The binder covered a surface of bacterial holo-[acyl-carrier-protein] synthase made of a largely hydrophobic patch between helices and a neighboring loop bearing a tryptophan, with charged side chains around both. The binding effects reported here, like the structures behind them, were computed rather than measured.

Target sequence: MIIGIGVDIIDIKSFTESFNKSKRFRQRVFTENEIAYCESKPNKFQHYAARFAAKEAVMKAIGTGWSKGIQWTQIETINNGKENQQLKNDKRDMNGGKPEIRLSGKTLERSKDMGVDNIHISLSHSETQVIAFVVLENHK

Starting binder, an 87-residue minibinder: SKIKIDPKNPETLEALESAASSLLNEQAKIVAEKYKDDPFKARLVQQELNLVVSDFVDEVKANPGKYTLDEVQEIMKELVREELKKQ

The two are predicted to dock like this:
């Protein structure tokens, strides 16, 4: 059963300008793992923008109002290193592998209260934009 | 508004939640206008305001009878004001 849907679209240039204006943006929004991943990529701002869009999409899918302690860093996009190694001879792995969402803290608690047992994410981009689409699912 | 806030008293709990929501909704409009040319900055700033207020609301709930509604409202306003100075 689908219990929440979220979508976010981000203009990469506008995001990059804001990212570069704020020295705190990186540390307040992204986890150390996300920073390390994005900084390893030649098109790092596209990857940062995609992860921000993912966080926004998750927040929209979970719900509403002032967040009672939900933080950006509690919503992490991850790429499994073993999956990346298994796909290293496949040119599709050059696109960063298949992203997954890991929740922590109060965001994880909220998702459990909603009955979420699976989170699906799809990321896509053009030359100028990224989009994140999130589905929260309960198999009960 | 000299009434002490106690989470076991639903009227005072509702007053606490309403005060926090009202303040943060008002601030969201101000933040959106102030940073209308940089919506990512607006989102970042508003999230920081939400977090400082949320942390204080949690403290009020954890300390029944320590705070009046008037005190809570003034403290939340000051927390928002101080966080905005950092931006």
């Amino acid at each position: 059963m689908i219990i929440g849907i979220g979508v976010d679209i981000i203009d990469i240039k506008s995001f990059t300008e804001s990212f570069n204006k704020s020295k705190r943006f990186r540390q307040r929004v992204f986890t150390e793992n996300e920073i390390a991943y994005c900084e390893s990529k030649p098109n790092k701002f596209q990857h940062y923008a995609a992860r921000f869009a993912a966080k926004e999409a998750v927040m929209k899918a979970i719900g509403t109002g002032w967040s009672k302690g939900i933080q950006w860093t509690q919503i992490e996009t991850i790429n499994n290193g073993k999956e990346n190694q298994q796909l290293k001879n496949d040119k599709r792995d050059m696109n960063g592998g298949k992203p997954e969402i890991r929740l922590s803290g109060k965001t994880l608690e909220r998702s459990k209260d909603m009955g979420v047992d699976n989170i699906h994410i799809s990321l896509s981009h053009s030359e100028t934009q990224v989009i994140a689409f999130v589905v929260l699912e309960n198999h009960k | 508004s000299k009434i002490k806030i106690d989470p076991k008293n639903p009227e005072t709990l509702e007053a606490l939640e309403s005060a926090a929501s009202s303040l943060l909704n008002e601030q969201a409009k101000i933040v959106a206008e102030k940073y209308k040319d940089d919506p990512f900055k607006a989102r970042l700033v508003q999230q920081e305001l939400n977090l400082v207020v949320s942390d204080f609301v949690d403290e009020v709930k954890a300390n029944p009878g320590k705070y009046t509604l008037d005190e809570v409202q003034e403290i939340m306003k000051e927390l928002v004001r101080e966080e905005l100075k950092k931006q």

The binder's second helix ran from the target's patch, around Phe15, Phe25 and Phe52, to its loop, Gly65 to Gln71. The binder's first helix met that loop at Trp66 and Lys68. Each trial made two mutations in the best design so far and was judged against it, so neither mutation was tested alone.

## Trial 1: Phe40Tyr and Glu48Met

In the binder's second helix, Phe40 lay against the target's Ile10, Ser14, Phe15, Ser18 and Phe52, while Glu48 formed a salt bridge with its Arg28. Phe40Tyr with Glu48Met was strongly disfavored by the calculation. The variant could not be placed reliably, so its contacts were unknown. Adding a hydroxyl in a hydrophobic site and removing a charge pair were both plausible costs.

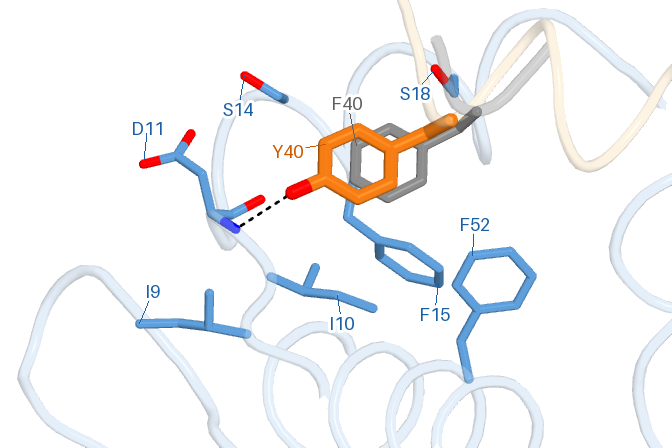
Phe40Tyr near the target's Ile10, Phe15 and Phe52, with the old side chain gray, the new one orange and target residues blue. These views use one predicted model apiece and draw its polar contacts as dashes; a bond that most other predictions lack is treated as absent in the text.

## Trial 2: Asn50His and Ser54Trp

Further along that helix, Asn50 touched the target's Trp66, and Ser54 touched Trp66 and Lys68 while hydrogen-bonding to the Gly69 backbone. Asn50His and Ser54Trp together were predicted to be deleterious. Again no dependable binding geometry emerged; the rings may have been too bulky so close to the loop.

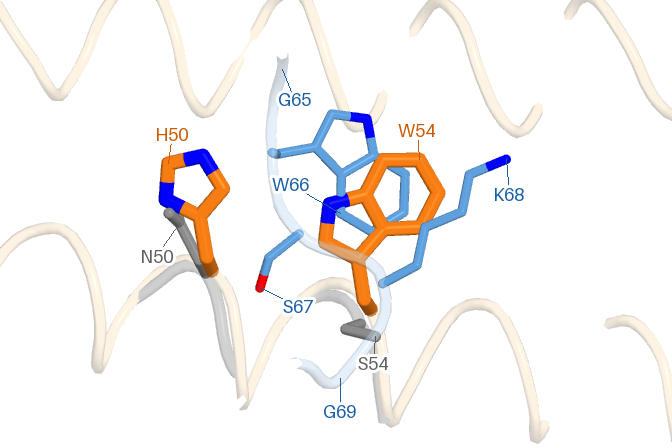
Ser54Trp and Asn50His, superimposed on the earlier design's pose, beside target residues Gly65 to Gly69.

## Trial 3: Glu17Asp and Met76Asp

Glu17, in the binder's first helix, paired with the target's Lys68; Met76, in the third, had no lasting target contact. The calculation favored Glu17Asp with Met76Asp, and both were carried forward. Asp17 kept the salt bridge and added a hydrogen bond to the target's Trp66, suggesting that a shorter acid suited the loop. Asp76 stayed clear of the target, though an indirect contribution remained possible.

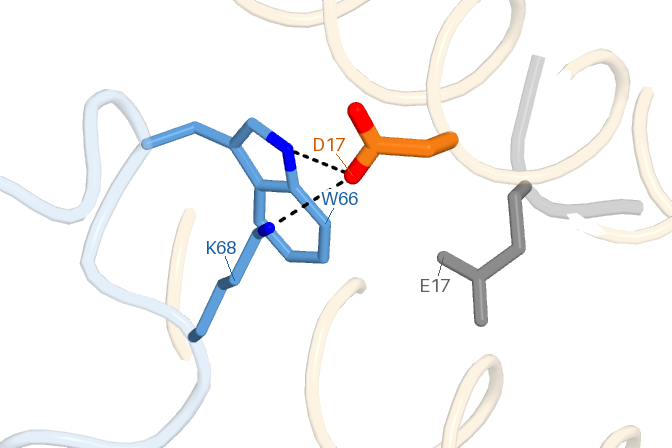
Glu17Asp with the target's Trp66 and Lys68.

## Trial 4: Phe40Tyr and Arg43Glu

Phe40Tyr, at the hydrophobic patch, was now combined with Arg43Glu, at a residue that touched the target's Trp72 and formed a salt bridge with its Glu56. The predicted effect was deleterious. Tyr40 retained the old contacts and reached the target's Phe25, but Glu43, now against Phe52, brought a negative charge close to Glu56. Repulsion was a likely cost, although tyrosine had appeared in both disfavored pairs.

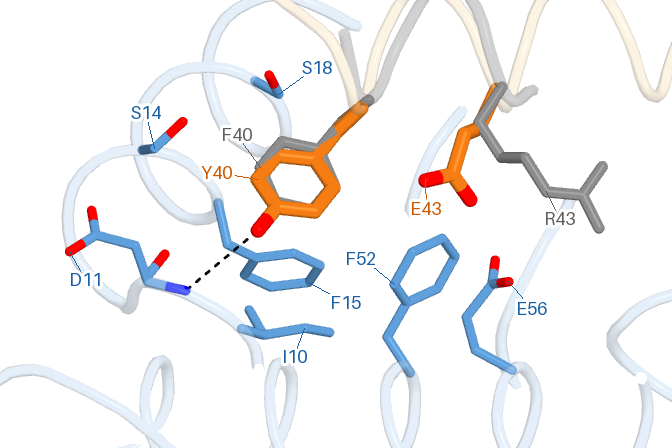
Phe40Tyr and Arg43Glu near the target's Phe15, Phe52 and Glu56.

## Trial 5: Leu51Tyr and Asp58Glu

The binder's Leu51 rested on the target's Gly69 and Gln71, and Asp58 formed a salt bridge with its Lys106. Leu51Tyr plus Asp58Glu was disfavored by the calculation. Tyr51 kept only Gln71, Glu58 merely grazed Lys106, and the binder's Asp17 lost its hydrogen bond to Trp66. Keeping the charge at position 58 had not preserved the bridge, perhaps because side-chain length also mattered.

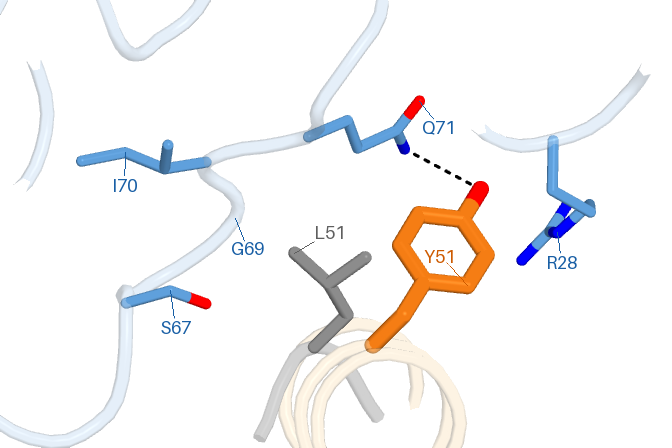
Leu51Tyr beside the target's Gly69, Ile70 and Gln71.

## Trial 6: Asp58Lys and Gln87His

Asp58Lys reversed the charge paired with the target's Lys106, and Gln87His changed the binder's last residue, which had no persistent target contact. The pair was predicted to be strongly deleterious. Lys58 sat near the like charge of Lys106, and the binder's Asp17 lost its links to the loop. New interactions, including a hydrogen bond from His87 to the target's Arg24, apparently could not compensate.

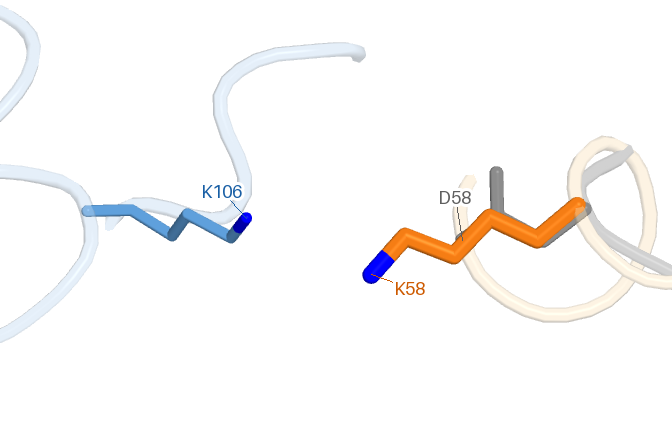
Asp58Lys near the target's Lys106, with the old binder superimposed on the new pose.

## Trial 7: Asp17Leu and Gln47Thr

Asp17 held the target's Trp66 and Lys68, while Gln47, in the second helix, touched its Trp72 and hydrogen-bonded to the Ile70 backbone. The calculation weighed heavily against Asp17Leu with Gln47Thr. The binder settled differently, with Leu17 off the target and Thr47 against Phe25, Phe52 and Trp72. Losing polar attachments to the loop probably let it shift.

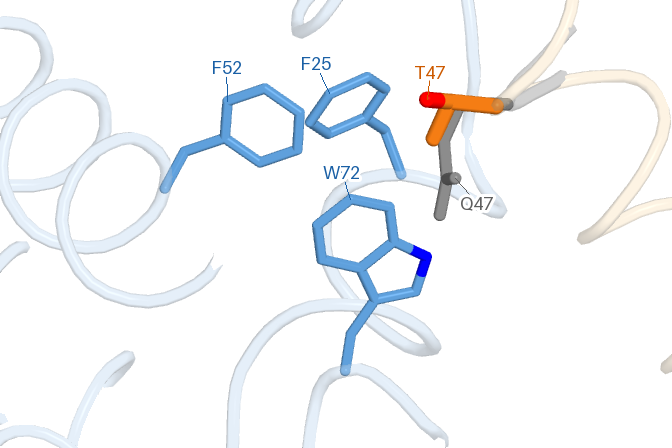
Gln47Thr with the target's Phe25, Phe52 and Trp72, the old binder overlaid on the new pose.

## Trial 8: Glu48Asp and Asn50Asp

In the best design so far, Glu48 only brushed the target's Arg28, and Asn50 made marginal contact with its Trp66 and Ser67. Glu48Asp and Asn50Asp were predicted to be beneficial together, and both were kept. Asp48 formed a salt bridge with Arg28, while Asp50 settled against Trp66 and Ser67 and hydrogen-bonded to the Ser67 backbone. A compact carboxylate readily accepts bonds from backbone NH groups, which may explain its fit against this loop.

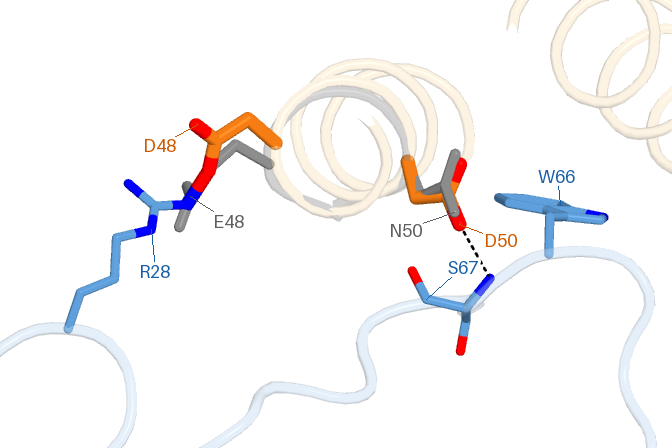
Asn50Asp and Glu48Asp with the target's Arg28, Trp66 and Ser67.

## Trial 9: Gln46Glu and Leu51Ile

Gln46Glu altered a second-helix residue with no regular target partner, and Leu51Ile reshaped the side chain on the target's Gly69 and Gln71. Favored by the calculation, this variant became the best design so far. Glu46 stayed out of contact, and Ile51 kept leucine's partners. Elsewhere the binder's Leu44 gained the target's Val29 and Phe52, and Asp17 came to rest against Trp66, while Arg43 and Asp50 each gave up some packing. A subtle reseating may have helped, but the mutated residues' own contacts did not explain the gain.

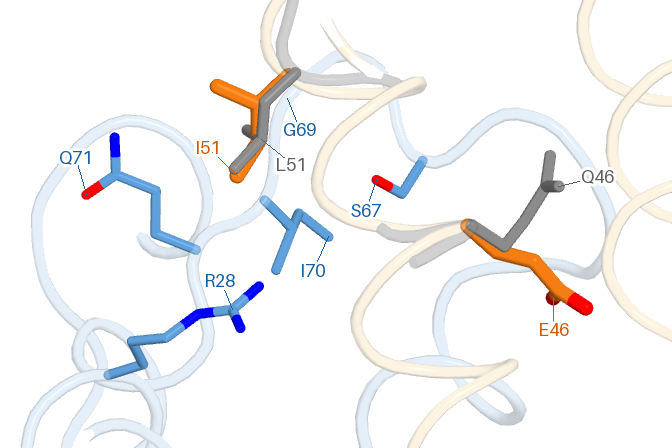
Leu51Ile and Gln46Glu near the target's Arg28, Gly69 and Gln71.

## Trial 10: Asp50Tyr and Asp58Trp

Asp50 now hydrogen-bonded to the target's Ser67 side chain and the backbone of Ser67, Lys68 and Gly69; Asp58 still paired with Lys106. Asp50Tyr with Asp58Trp was predicted to be highly deleterious. Tyr50 touched Trp66 and bonded to the Gly65 backbone, and Trp58 leaned on Lys68. These aromatic contacts seemed a poor exchange for a hydrogen-bond network and a salt bridge.

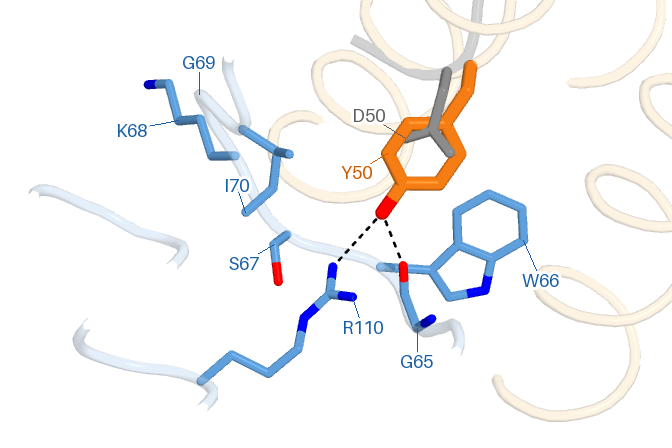
Asp50Tyr along the target's loop from Gly65 to Ile70.

## Trial 11: Ala20Leu and Gln47Ser

The first helix's Ala20 sat against the target's Trp66, and Gln47 touched its Met59 and Trp72 while bonding to Ser67 and the Ile70 backbone. The calculation disfavored Ala20Leu with Gln47Ser. Leu20 lost the target, as the binder's Asp17 and Ser21 also drew away from Trp66. Ser47 touched and hydrogen-bonded to Trp72 alone. Leucine was probably too large for its place and serine too short to reach the loop.

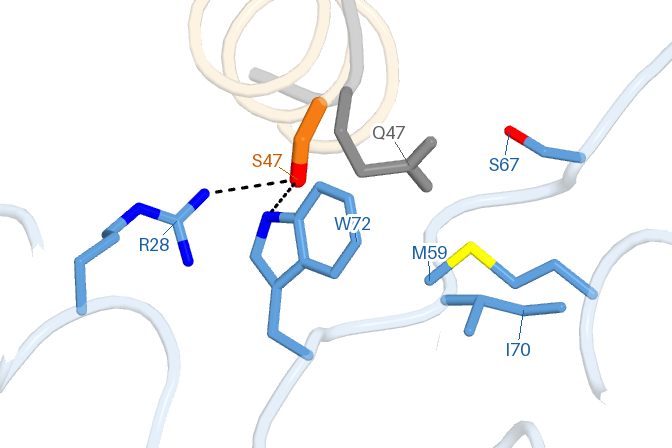
Gln47Ser among the target's Met59, Ser67, Ile70 and Trp72.

## Trial 12: Phe40His and Ile51Val

Phe40His changed the ring nestled among the target's Ile10, Phe15, Phe25 and Phe52, and Ile51Val shortened the side chain over its Gly69 and Gln71. A strongly deleterious effect was predicted. The binder adopted another pose, with His40 scarcely reaching the target's Ser14 and Val51 against its Lys21. Histidine's smaller, polar ring probably held the patch poorly, though valine may also have contributed.

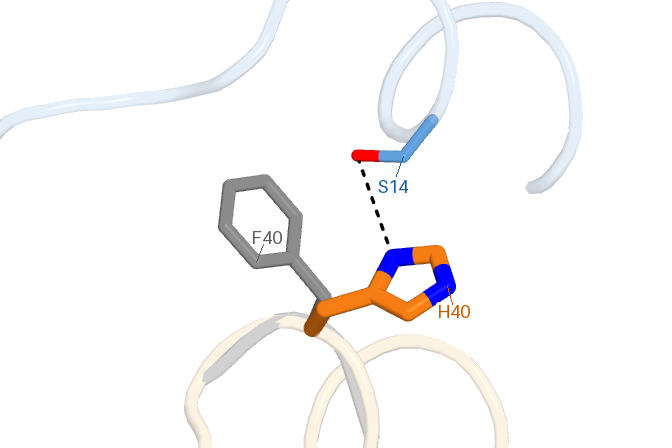
Phe40His beside the target's Ser14, with the old binder overlaid on the new pose.

## Trial 13: Asp50Phe and Ser54Asp

Beside Asp50 and its bonds to the target's loop, Ser54 touched Lys68 and hydrogen-bonded to Trp66 and the Gly69 backbone. Asp50Phe with Ser54Asp was heavily disfavored by the calculation. Asp54 lost the Trp66 bond but kept the Gly69 bond and gained a salt bridge with the target's Lys106. Phe50 simply lay against Gly65 and Trp66, and its inability to replace the aspartate's bonds likely outweighed the new bridge.

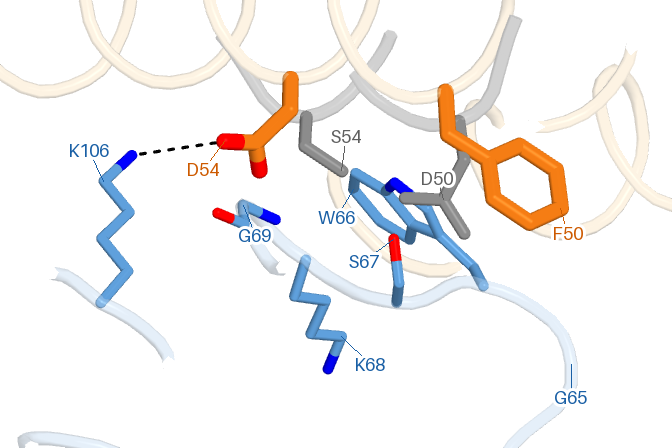
Ser54Asp and Asp50Phe with the target's Gly65 to Gly69 and Lys106.

## Trial 14: Asp50Lys and Ser54Glu

The same two residues, both hydrogen-bonded to the target's loop, underwent Asp50Lys and Ser54Glu. These were predicted to be markedly deleterious. Lys50 touched only Trp66, while Glu54 kept the Gly69 bond but not the one to Trp66. Lysine's side chain cannot accept bonds from backbone NH groups, so it probably shared the aromatic replacements' weakness at position 50.

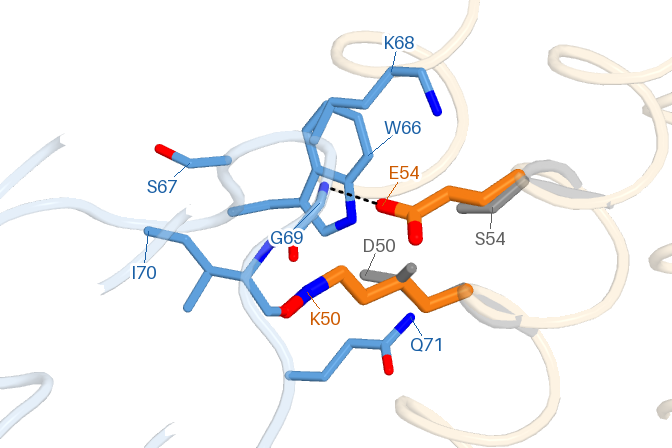
Ser54Glu and Asp50Lys beside the target's Trp66 to Gln71, with the old binder superimposed on the new pose.

## Trial 15: Asp17Trp and Arg43Leu

Asp17Trp and Arg43Leu removed the charges paired with the target's Lys68 and Glu56, at residues that also touched Trp66 and Trp72, respectively. The calculation strongly disfavored the combination. Trp17 lay against Lys68, and Leu43 only skimmed Phe52 and Trp72. The binder's Phe40 also traded the target's Ile10 for Phe19, hinting that the salt bridges had helped keep the interface in register.

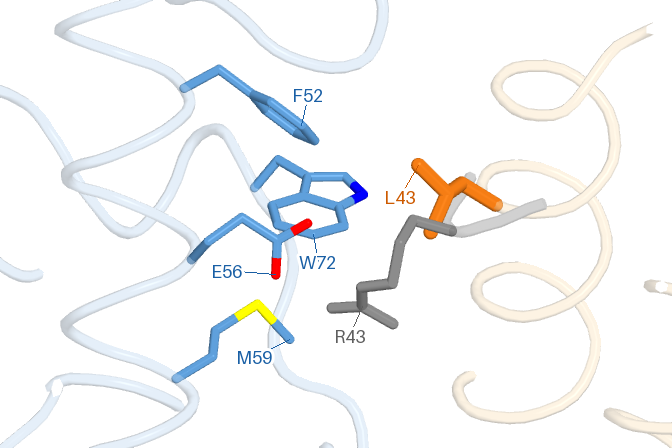
Arg43Leu near the target's Phe52, Glu56, Met59 and Trp72.

## Trial 16: Ala20His and Ser21Asp

Ala20 and Ser21, neighbors in the first helix, both rested against the target's Trp66. Ala20His with Ser21Asp was predicted to be deleterious. His20 had only glancing contact with the target's Lys68, with which Asp21 formed a salt bridge. Trp66 instead met the binder's Asn25 and Ala28 and lost its hydrogen bond with Ser54, suggesting that larger side chains had displaced it.

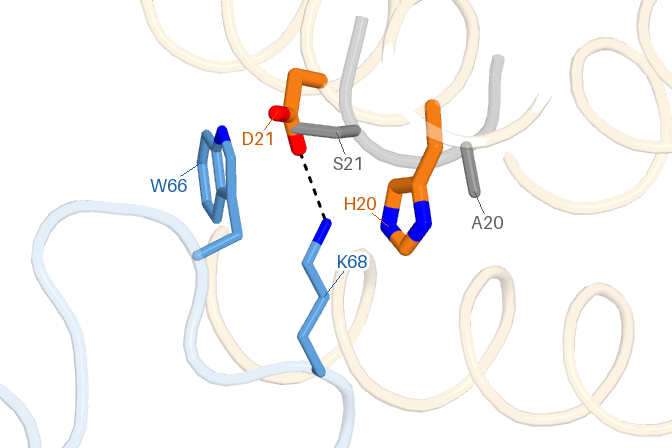
Ser21Asp and Ala20His with the target's Trp66 and Lys68.

## Trial 17: Asp38Trp and Ile51Met

Asp38, in the loop before the binder's second helix, hydrogen-bonded to the target's Ser18, and Ile51 covered its Gly69 and Gln71. Asp38Trp with Ile51Met was sharply disfavored by the calculation. Trp38 kept a bond to Ser18 and also touched Lys21, but Met51 lost Gly69, and the binder's Leu44 left Val29 and Phe52. Added contact at the rim may have come at the expense of the central fit.

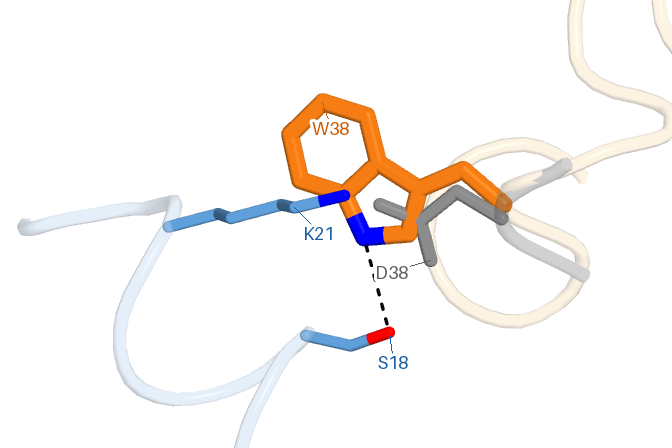
Asp38Trp beside the target's Ser18 and Lys21.

## Trial 18: Asp17Val and Ala20Trp

Asp17Val and Ala20Trp replaced two residues touching the target's Trp66, the first also paired with its Lys68. The predicted outcome was strongly deleterious. Val17 had no sustained target contact, Trp20 lay against Lys68, and the binder's Asp50 lost its hold on the Ser67 side chain. Like leucine and histidine at position 20, tryptophan failed to keep alanine's contact with Trp66, probably for lack of room.

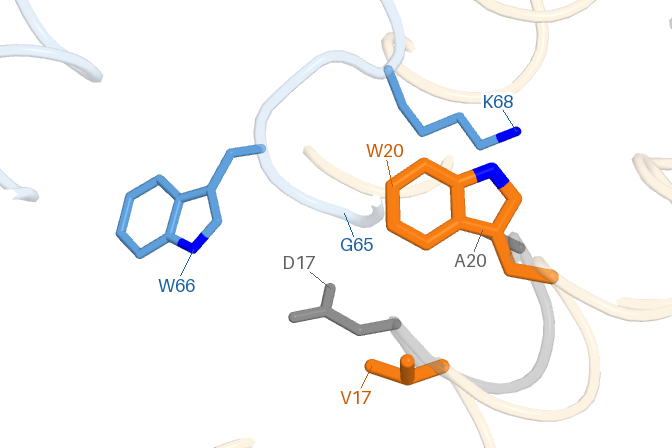
Ala20Trp and Asp17Val near the target's Gly65, Trp66 and Lys68.

## Trial 19: Leu24Gly and Asp58Leu

The first helix's Leu24 lay against the target's Trp66, and Asp58 paired with its Lys106. Leu24Gly with Asp58Leu was strongly disfavored by the calculation. Both new residues made only faint contact with those partners, and Trp66 left the binder's Asp17, Ala20 and Ser21 for Leu49 and Val53. Glycine probably removed a wall of the tryptophan's niche and may have loosened the helix, while leucine could not form the salt bridge.

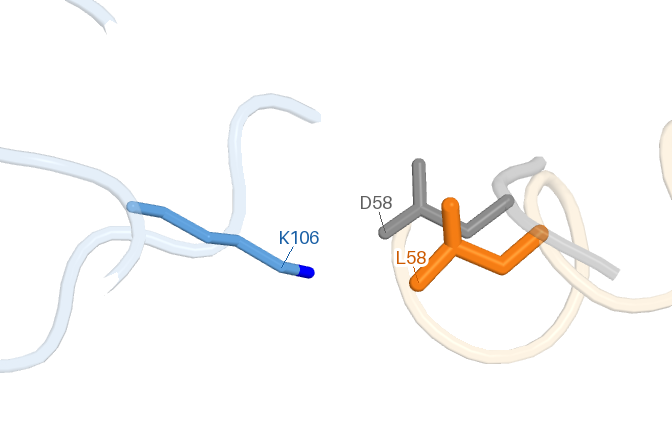
Asp58Leu near the target's Lys106.

## What the predictions favored

The best design overall came from trial 9 and carried Glu17Asp, Gln46Glu, Glu48Asp, Asn50Asp, Leu51Ile and Met76Asp. The calculation strongly favored it over the start and modelled its interface with confidence.

Final sequence: SKIKIDPKNPETLEALDSAASSLLNEQAKIVAEKYKDDPFKARLVEQDLDIVVSDFVDEVKANPGKYTLDEVQEIDKELVREELKKQ

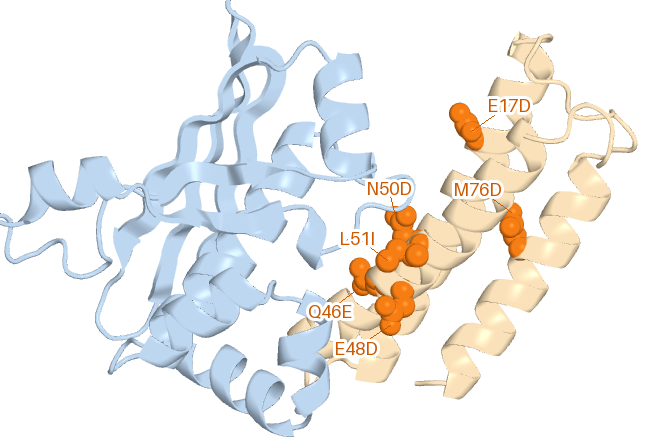
The final complex, with the target pale blue, the binder pale orange and side chains that differ from the start as orange spheres.

With every mutation made in a pair, preferences at single positions remained inferences. Over the target's hydrophobic patch, the predictions favored designs with Phe40 and Leu44, and Ile51 over the nearby Gly69 and Gln71. Around the target's Trp66, they favored small Ala20 and Ser21 beside hydrophobic Leu24 and Val57. The loop's backbone was best served by polar side chains of suitable reach: the long Gln47, the short Asp50 and the small Ser54.

The favored charges complemented the target's, with Asp17 facing Lys68, Asp48 facing Arg28, Asp55 and Asp58 facing Lys106, and Arg43 facing Glu56. Designs with aspartate came out ahead of those with glutamate at binder positions 17, 48 and 58. The predictions argued against placing like charges together, giving the ring at position 40 polar groups, crowding Trp66 or stripping its niche, and trading salt bridges or backbone hydrogen bonds for hydrophobic bulk.